Scientist: Our target is a DUF6913 domain-containing protein from Flavobacterium, a family named for having no assigned function. The sequence may be only one domain of it. The binder is a minibinder of 67 residues.
Target: MFLNYFKNLLLKYTLRNKWQDVSSLSGTNAICSVGLLIDETNFFEKEQLIKELISNGLSANSVSILVYRETIDKKEVYSQYTFNSSILDWKGTIGDAVVTEFIQTEFDLLVSYYEIEKAILLLITNNSKAKFKVGLSSIDKRFNHLTITTRISNYSIFAHELFKYLKILNKIEL
Starting binder: MIKKQIFLPGNYIAHIEADPETGRVTITFEDLDTDEIKVKLNILELTYDAEDDSYYVYIGDKKYKIQ

In silico complex, binder last:
């Protein structure tokens, strides 16, 4: 009885001292900088997703985009920076300067648009310095603050739900 | 484990599950217009107020008492 009471008091004190107030993350301004990480292996409507996000309120100039493909054709010109698992060594270290800079950027929002857990994608999402992380519900909940349940092909539903709940969470102005 | 339902403006219900031992909070949002649950918030943000011995969760800028 007494030992359990004392243990509960210590836990409550530790929790209060260890947590950051979510309201401090919302500040006075909404989302100004956005990272977008897309797996294009089985998703071919990347440009439409980008358009949906911009139409809902993101500035095209404020979005940084990385695209994952399993196979990179060295002769092909890609519209966004494109990478595969070859940038990840056996120790779990990323050896790509562009991807490393993306991880170190404190985006207001990171959108991790992939539905399959791949080591390089999980590592980028996990190590990102982004203030708020959003992804699909098929990905382990520990990687994102917000998860949206939809198929990767349903980018319009994803964008609609994302902005609806960003407003509810006071991350964007109405 | 604390479980609480909070009605939100715009016809939503927040289904809150909080663990006082870990401080982990999960919120599942139900849209009452569509009867759909599509969105989950996974946060580590259980706030304890020693003066009233109560637990709170923030949703946006607003604080909600859950126990």
């Amino acid at each position: 009885m007494f030992l359990n009471y004392f243990k509960n008091l210590l836990l409550k004190y530790t929790l209060r001292n260890k947590w950051q107030d979510v309201s401090s993350l919302s500040g006075t301004n909404a989302i100004c900088s956005v990272g977008l990480l897309i797996d294009e292996t089985n998703f071919f409507e990347k440009e439409q997703l980008i358009k949906e996000l911009i139409s809902n309120g993101l500035s095209a100039n404020s979005v940084s985009i990385l695209v994952y493909r399993e196979t990179i054709d060295k002769k092909e010109v890609y519209s966004q920076y494109t990478f595969n698992s070859s940038i990840l060594d056996w120790k779990g270290t990323i050896g790509d300067a562009v991807v490393t800079e993306f991880i170190q950027t404190e985006f207001d929002l990171l959108v991790s648009y992939y539905e399959i857990e791949k080591a390089i994608l999980l590592l980028i999402t996990n190590n990102s310095k982004a203030k708020f992380k959003v992804g699909l519900s098929s990905i382990d909940k520990r990687f994102n603050h917000l998860t949206i349940t939809t198929r990767i092909s349903n980018y319009s539903i994803f964008a609609h739900e994302l902005f609806k709940y960003l407003k509810i969470l006071n991350k964007i102005e109405l | 484990m604390i479980k609480k339902q909070i009605f939100l403006p715009g016809n939503y219900i927040a289904h809150i599950e909080a663990d006082p031992e870990t401080g982990r909070v999960t919120i599942t949002f139900e849209d009452l217009d569509t009867d759909e649950i599509k969105v989950k918030l996974n946060i580590l943000e259980l706030t304890y107020d020693a003066e009233d011995d109560s637990y709170y969760v923030y949703i946006g800028d607003k604080k909600y008492k859950i126990q």
What does the site look like?

Colleague: It has three parts. One is a strand, L146 to T149, with H145 just before it. Next to that is a helical face with E161, K164, Y165, I168 and L169. The third is a loop from N17 to S24, which includes W19. The binder's strand 4, residues 39 to 44, lies along the target strand. In the starting design, K38, K40 and N42 pair backbone to backbone with the target's T149, T147 and H145. L41 sits against F132, L146 and L169, while Y12 and F29 meet Y165. D31 forms a salt bridge with K164.

Scientist: And how far can we trust what we say about binding?

Colleague: Everything here is computed, not measured: the structures are models, and each gain or loss comes from how a structure prediction model scores that variant's interface. Real binding is unknown.

Scientist: First round, then: I37→V/N42→H, in the loop before strand 4 and on the strand itself. I'd welcome your opinion on whether the pair pushes the predicted affinity up or down.

Colleague: Up, according to the prediction, so both mutations are kept. I37 had no steady contact, whereas V37 rests against the target's E161. N42 already touched K141 and paired with H145 through its backbone. H42 keeps both and adds a hydrogen bond to T147. That extra bond may help, but the two mutations came together, so neither can claim the gain.

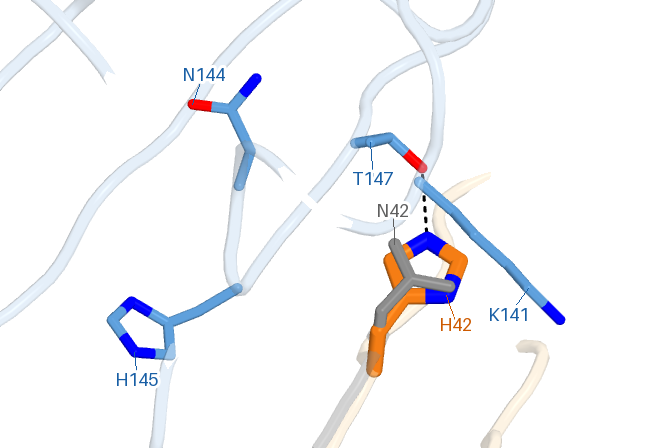
Close-up of N42→H, with the old side chain in gray, the new one in orange and the target's K141, N144, H145 and T147 in blue. In every panel, a dashed line is a polar contact in that particular model; the description keeps to bonds found in a majority of the models.

Scientist: Next is V37→I/H42→Q, at the same two positions. How does this variant stack up against the best design so far on predicted binding?

Colleague: Behind it, so V37 and H42 stay. I37 loses the contact with the target's E161. Q42 still touches K141 and keeps the backbone pairing with H145, but the hydrogen bond to T147 is gone. Glutamine is polar too, so polarity alone doesn't seem to be enough at 42.

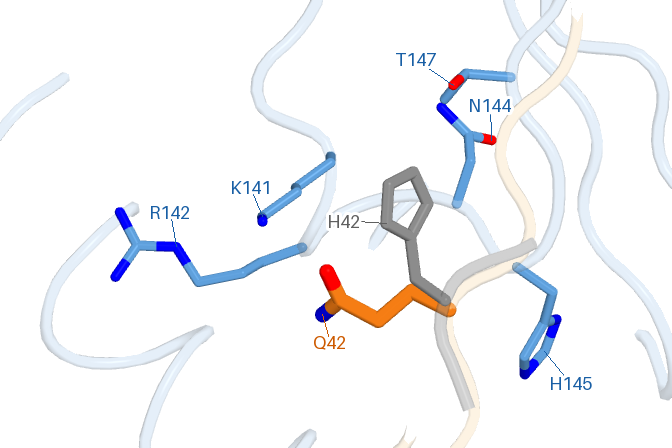
Close-up of H42→Q, with the target's K141, R142, N144, H145 and T147.

Scientist: Now L8→V/G60→E. L8 is on strand 1 and G60 in a loop, and both lie at the fringe of the target's I168. Is this variant predicted to bind more strongly?

Colleague: No, it's predicted to bind far more weakly, and it is dropped. L8 only grazed I168, and G60 only grazed I168, L169 and N170. The model can't place the variant with confidence, so there are no new contacts to compare. One plausible factor is that E60 puts a large, charged side chain beside the greasy I168 and L169, where glycine had none.

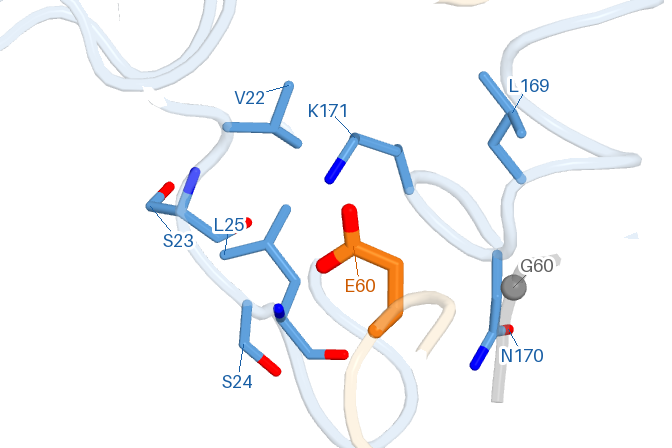
Close-up of G60→E, the variant laid onto the earlier design's pose, with the target's V22, S23, S24, L25, L169, N170 and K171.

Scientist: A single mutation this time: H42→E, next to the target's K141. If it were made, would the binder be expected to lose grip?

Colleague: Yes, its grip is predicted to loosen badly, so H42 stays. H42 touches K141, hydrogen-bonds to T147 and pairs with H145 through its backbone. With E42, no reliable pose comes out. A negative charge near a lysine looks sensible on paper, so the old contacts don't explain the size of this loss.

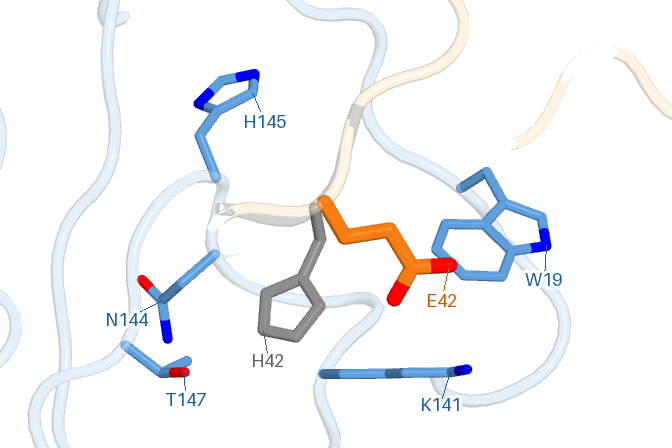
Close-up of H42→E, the variant laid onto the earlier design's pose, with the target's W19, K141, N144, H145 and T147.

Scientist: Another single one: K38→E, in the loop leading into strand 4. Is predicted binding tightened or loosened?

Colleague: Tightened, by the look of the model, and E38 is carried forward. The listed contacts are the same before and after: residue 38 bonds to the target's T149 through its backbone, which a new side chain needn't disturb. The contacts therefore don't show where the gain comes from, but since this mutation was made alone, the gain does belong to it.

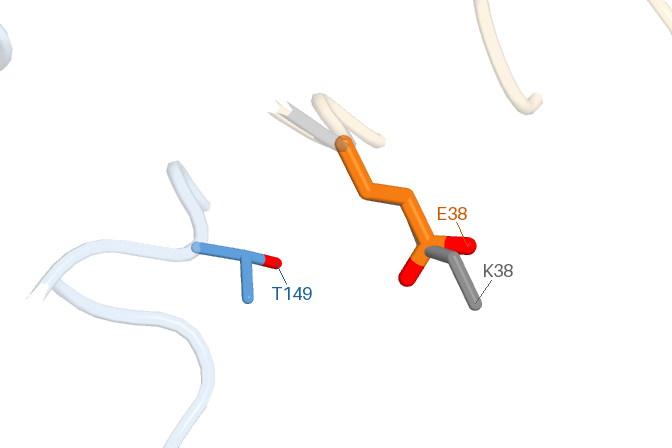
Close-up of K38→E, with the target's T149.

Scientist: Next, L41→I/E45→D. L41 is in the middle of strand 4, and E45 is in the loop just after it. Does the pair leave the predicted affinity intact?

Colleague: No, predicted affinity drops sharply, and L41 and E45 remain. L41 reaches the target's F132, H145, L146 and L169, but I41 keeps only L169. E45 had no steady contact, and D45 merely brushes S24. Isoleucine is as greasy as leucine but branches differently, so shape may matter in this pocket. The E45 change came along with it, so that's an inference.

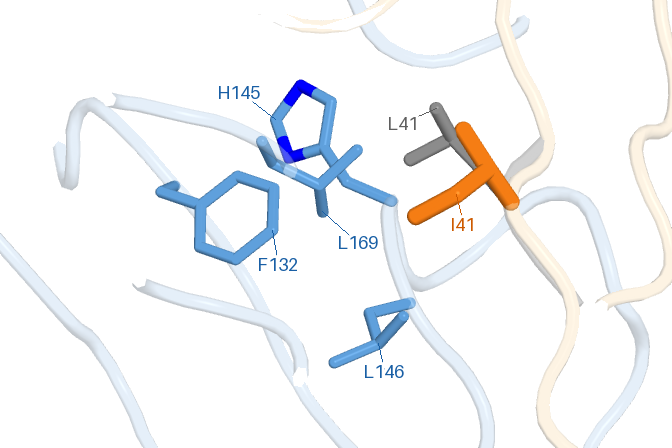
Close-up of L41→I, with the target's F132, H145, L146 and L169.

Scientist: Then E38→S/H42→I, on the best design so far. Up or down for predicted affinity?

Colleague: Down, and by a wide margin in the prediction, so neither is kept. S38 holds the same backbone bonds to the target's T149 that E38 had. I42 still touches K141 and pairs with H145, but it loses both its contact and its hydrogen bond with T147, which a greasy side chain can't replace. The whole binder also shifts on the target, so the loss can't be pinned to one residue.

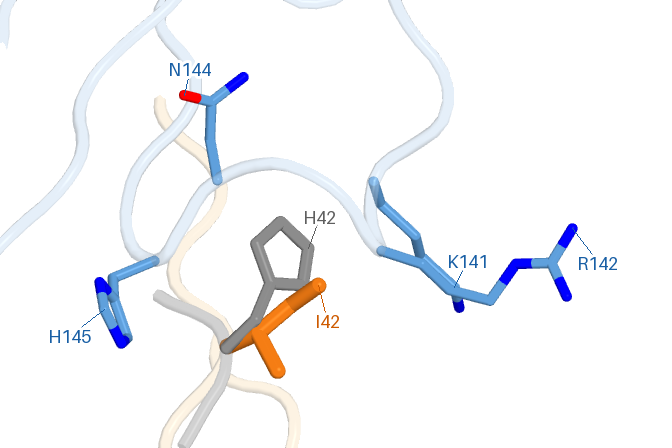
Close-up of H42→I, the old binder laid onto the new pose, with the target's K141, R142, N144 and H145.

Scientist: Y12→F/L41→F changes two residues in the greasy part of the interface. How does it compare with the best design so far on predicted binding?

Colleague: Well behind it, so Y12 and L41 stay. Yet the contact lists don't change. F12 still meets the target's K164, Y165 and I168, and F41 still meets F132, H145, L146 and L169. Phenylalanine is bulkier than leucine and might fit less well at 41, but the contacts themselves don't explain the drop.

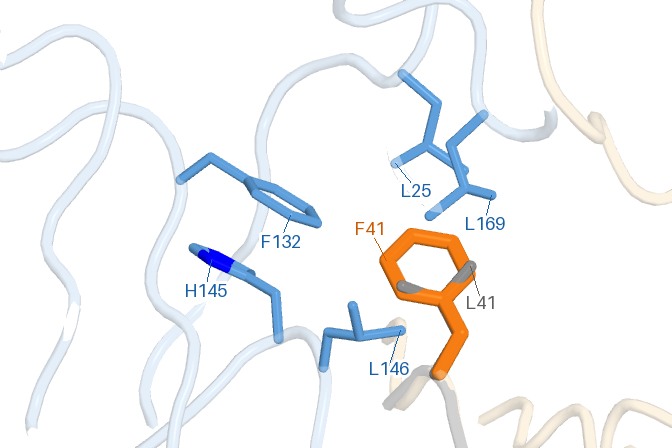
Close-up of L41→F, with the target's L25, F132, H145, L146 and L169.

Scientist: K40→Q/L44→N puts two amides on strand 4, with residue 44 near the target's W19. Is it predicted to bind more strongly?

Colleague: Yes, the model has it binding more strongly, and both mutations are carried forward. Q40 keeps the backbone pairing with the target's T147. L44 had no steady contact, while N44 rests on W19 and hydrogen-bonds to D21, something leucine's side chain can't do. Nearby, I43 now touches V22. One blemish is that the binder's E36 ends up close to E161, which has the same charge. The new contacts gather around 44, but Q40 arrived in the same round and may share the credit.

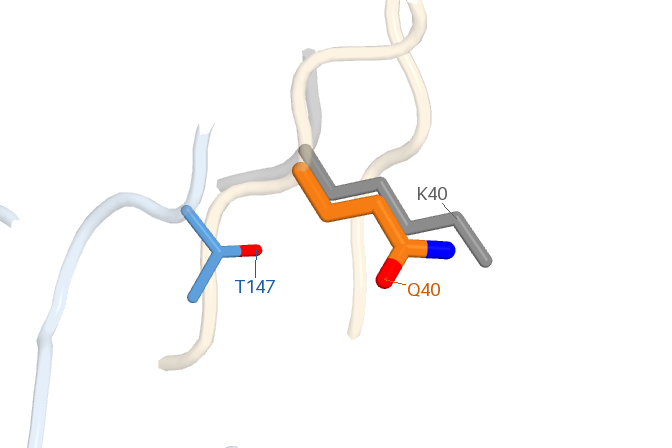
Close-up of K40→Q, with the target's T147.

Scientist: Now E38→L/L41→F. If this variant were made, would you expect it to lose grip?

Colleague: Yes, the predicted grip loosens severely, so E38 and L41 stay. There is no dependable pose, so we can only say what was at stake: E38's backbone bonds to the target's T149, and L41's contacts with F132, H145, L146 and L169. F41 has now featured in two heavy predicted losses, each time with a partner, so suspicion falls on it without proof.

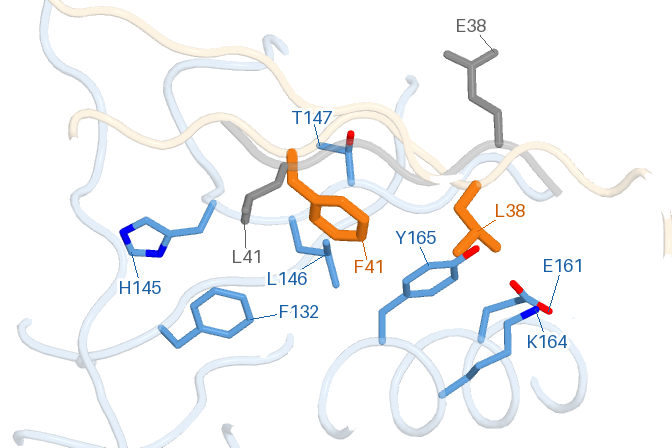
Close-up of L41→F and E38→L, the variant laid onto the earlier design's pose, with the target's F132, H145, L146, T147, E161, K164 and Y165.

Scientist: F29→I/E38→I, with F29 on strand 3 facing the target's Y165. Is predicted binding tightened or loosened?

Colleague: Loosened, and heavily, by the model's account, so both are dropped. F29 rests on Y165, and E38 holds T149 through its backbone. The variant has no trustworthy pose. Isoleucine lacks the aromatic ring that F29 offers to Y165, which may be part of the reason, though E38 changed as well.

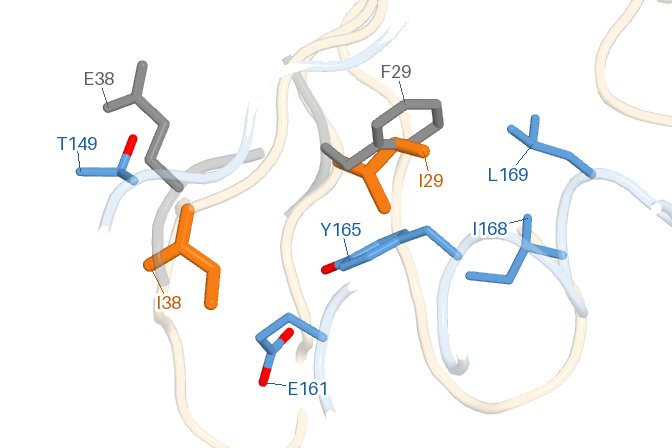
Close-up of E38→I and F29→I, with the target's T149, E161, Y165, I168 and L169.

Scientist: Next is N44→D/I59→R. N44 bonds to the target's D21, and I59, on strand 6, skims I168 and L169. Does predicted affinity stay intact?

Colleague: No, it falls steeply in the prediction, and N44 and I59 are retained. Again the model settles on no clear pose. Charge offers a likely reason: D44 would bring a negative charge towards D21, and R59 a positive one towards two greasy residues. The round can't say which hurts more.

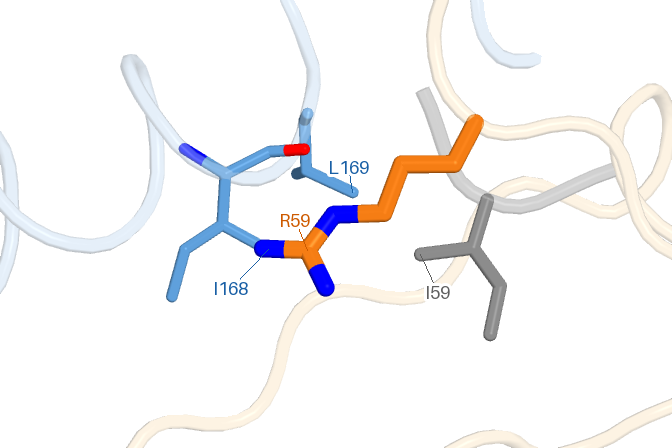
Close-up of I59→R, the variant laid onto the earlier design's pose, with the target's I168 and L169.

Scientist: F29→G/L41→G strips two greasy side chains down to almost nothing. Predicted affinity up or down?

Colleague: Far down, as modelled, so F29 and L41 stay. G29 loses the target's Y165, and G41 only skims H145 and L146. The binder shifts, and H42 loses T147. Some contacts appear, including a hydrogen bond from Y12 to E161 and one from G10's backbone to K164, but they don't make up for the loss. Glycine has no side chain to fill the space, which probably matters here.

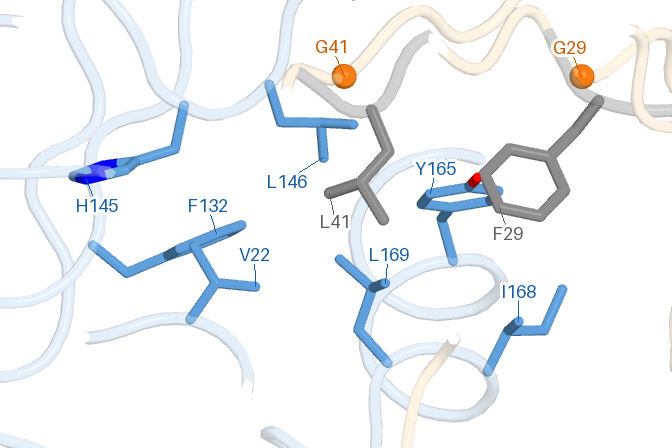
Close-up of L41→G and F29→G, with the target's V22, F132, H145, L146, Y165, I168 and L169.

Scientist: R24→N/E36→S. R24 is on strand 3 against the target's W19, and E36 is in the loop near E161. How does the pair stack up on predicted binding?

Colleague: Ahead of the best design so far, so both mutations are kept. N24 still rests on W19, and its side chain now hydrogen-bonds to the backbone of N17 and W19. S36 removes the like charge near E161 and lightly touches E161, K164 and Y165. Elsewhere, V37 reaches I157, and N44 touches K18 and pairs with Q20 through its backbone. The new bonds and the relieved repulsion could both contribute, but the round doesn't separate them.

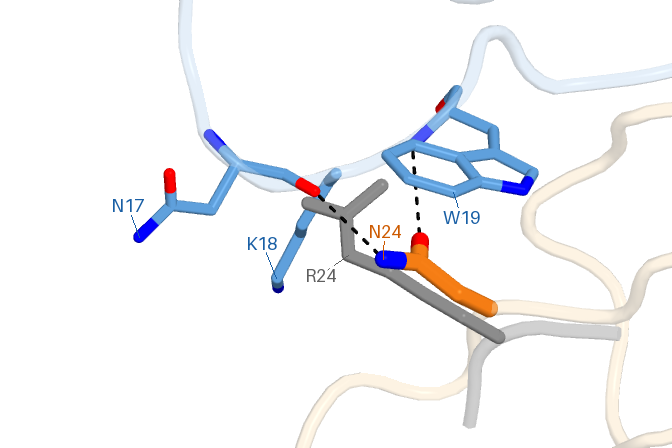
Close-up of R24→N, with the target's N17, K18 and W19.

Scientist: Now F7→Y/E45→D, on strand 1 and in the loop after strand 4. Is it predicted to bind more strongly?

Colleague: No, it looks comparable in the model, so the best design so far stands. Residue 7 has no steady contact either way. E45's side chain hydrogen-bonds to the target's S24, while D45 gives that up and touches V22 instead. Aspartate is shorter, which may be why it loses S24, but the swap carries no clear predicted cost.

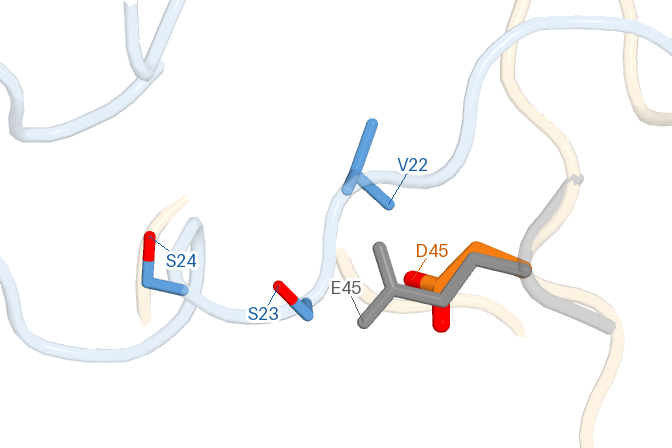
Close-up of E45→D, with the target's V22, S23 and S24.

Scientist: And D61→T, in a loop beside the target's N170. Would this one be expected to loosen the grip?

Colleague: No, the predicted grip stays about the same, and D61 is retained. D61 hydrogen-bonds to N170, whereas T61 only rests against it. This bond at the rim seems to count for little in the prediction.

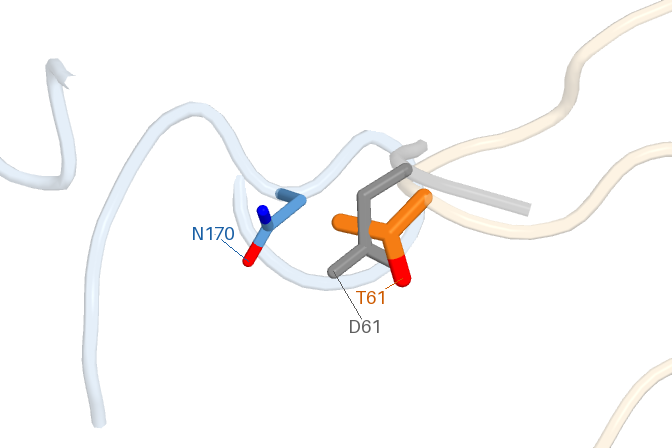
Close-up of D61→T, with the target's N170.

Scientist: That closes the rounds. Which design comes out on top?

Colleague: The one from the R24→N/E36→S round. Compared with the start, it carries R24→N, E36→S, I37→V, K38→E, K40→Q, N42→H and L44→N, and its predicted binding is far better.
Final binder: MIKKQIFLPGNYIAHIEADPETGNVTITFEDLDTDSVEVQLHINELTYDAEDDSYYVYIGDKKYKIQ

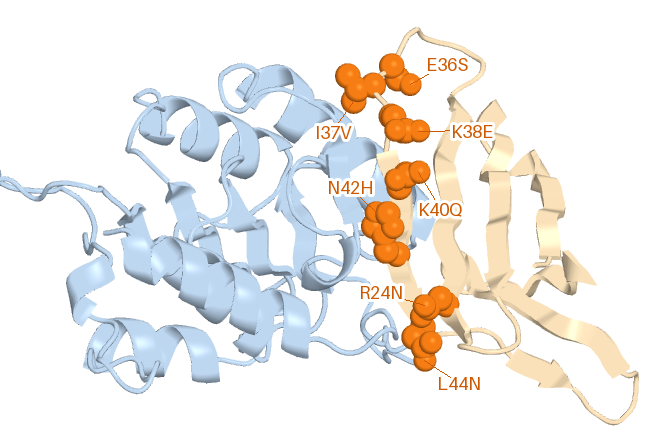
The whole final complex, with the target in pale blue, the binder in pale orange and the side chains that differ from the start as orange spheres.

Scientist: So what does this target want from a binder?

Colleague: The predictions favor a strand laid along the target's H145 to T149, with its backbone pairing kept. Within it, position 41 wants leucine against F132, H145, L146 and L169. Isoleucine, phenylalanine and glycine all did far worse there, though always alongside another mutation. Position 42 favors histidine, which reaches both K141 and T147. Glutamate failed there on its own, while glutamine and isoleucine lost in pairs.

Scientist: And around the strand?

Colleague: Keep aromatics at 12 and 29 for Y165; the replacements tried there lost, again in pairs. Near W19, small amides at 24 and 44 suit the polar loop, and aspartate at 44 is a risk so close to D21. At 38, glutamate beats lysine in a clean comparison, for reasons the contacts don't show. Valine at 37 and serine at 36 sit in winning pairs, and serine avoids crowding E161 with a like charge. Don't put charge against I168 and L169: arginine at 59 and glutamate at 60 both appeared in heavy losses. Positions 45 and 61 look more forgiving, so they matter less than the strand and the aromatics.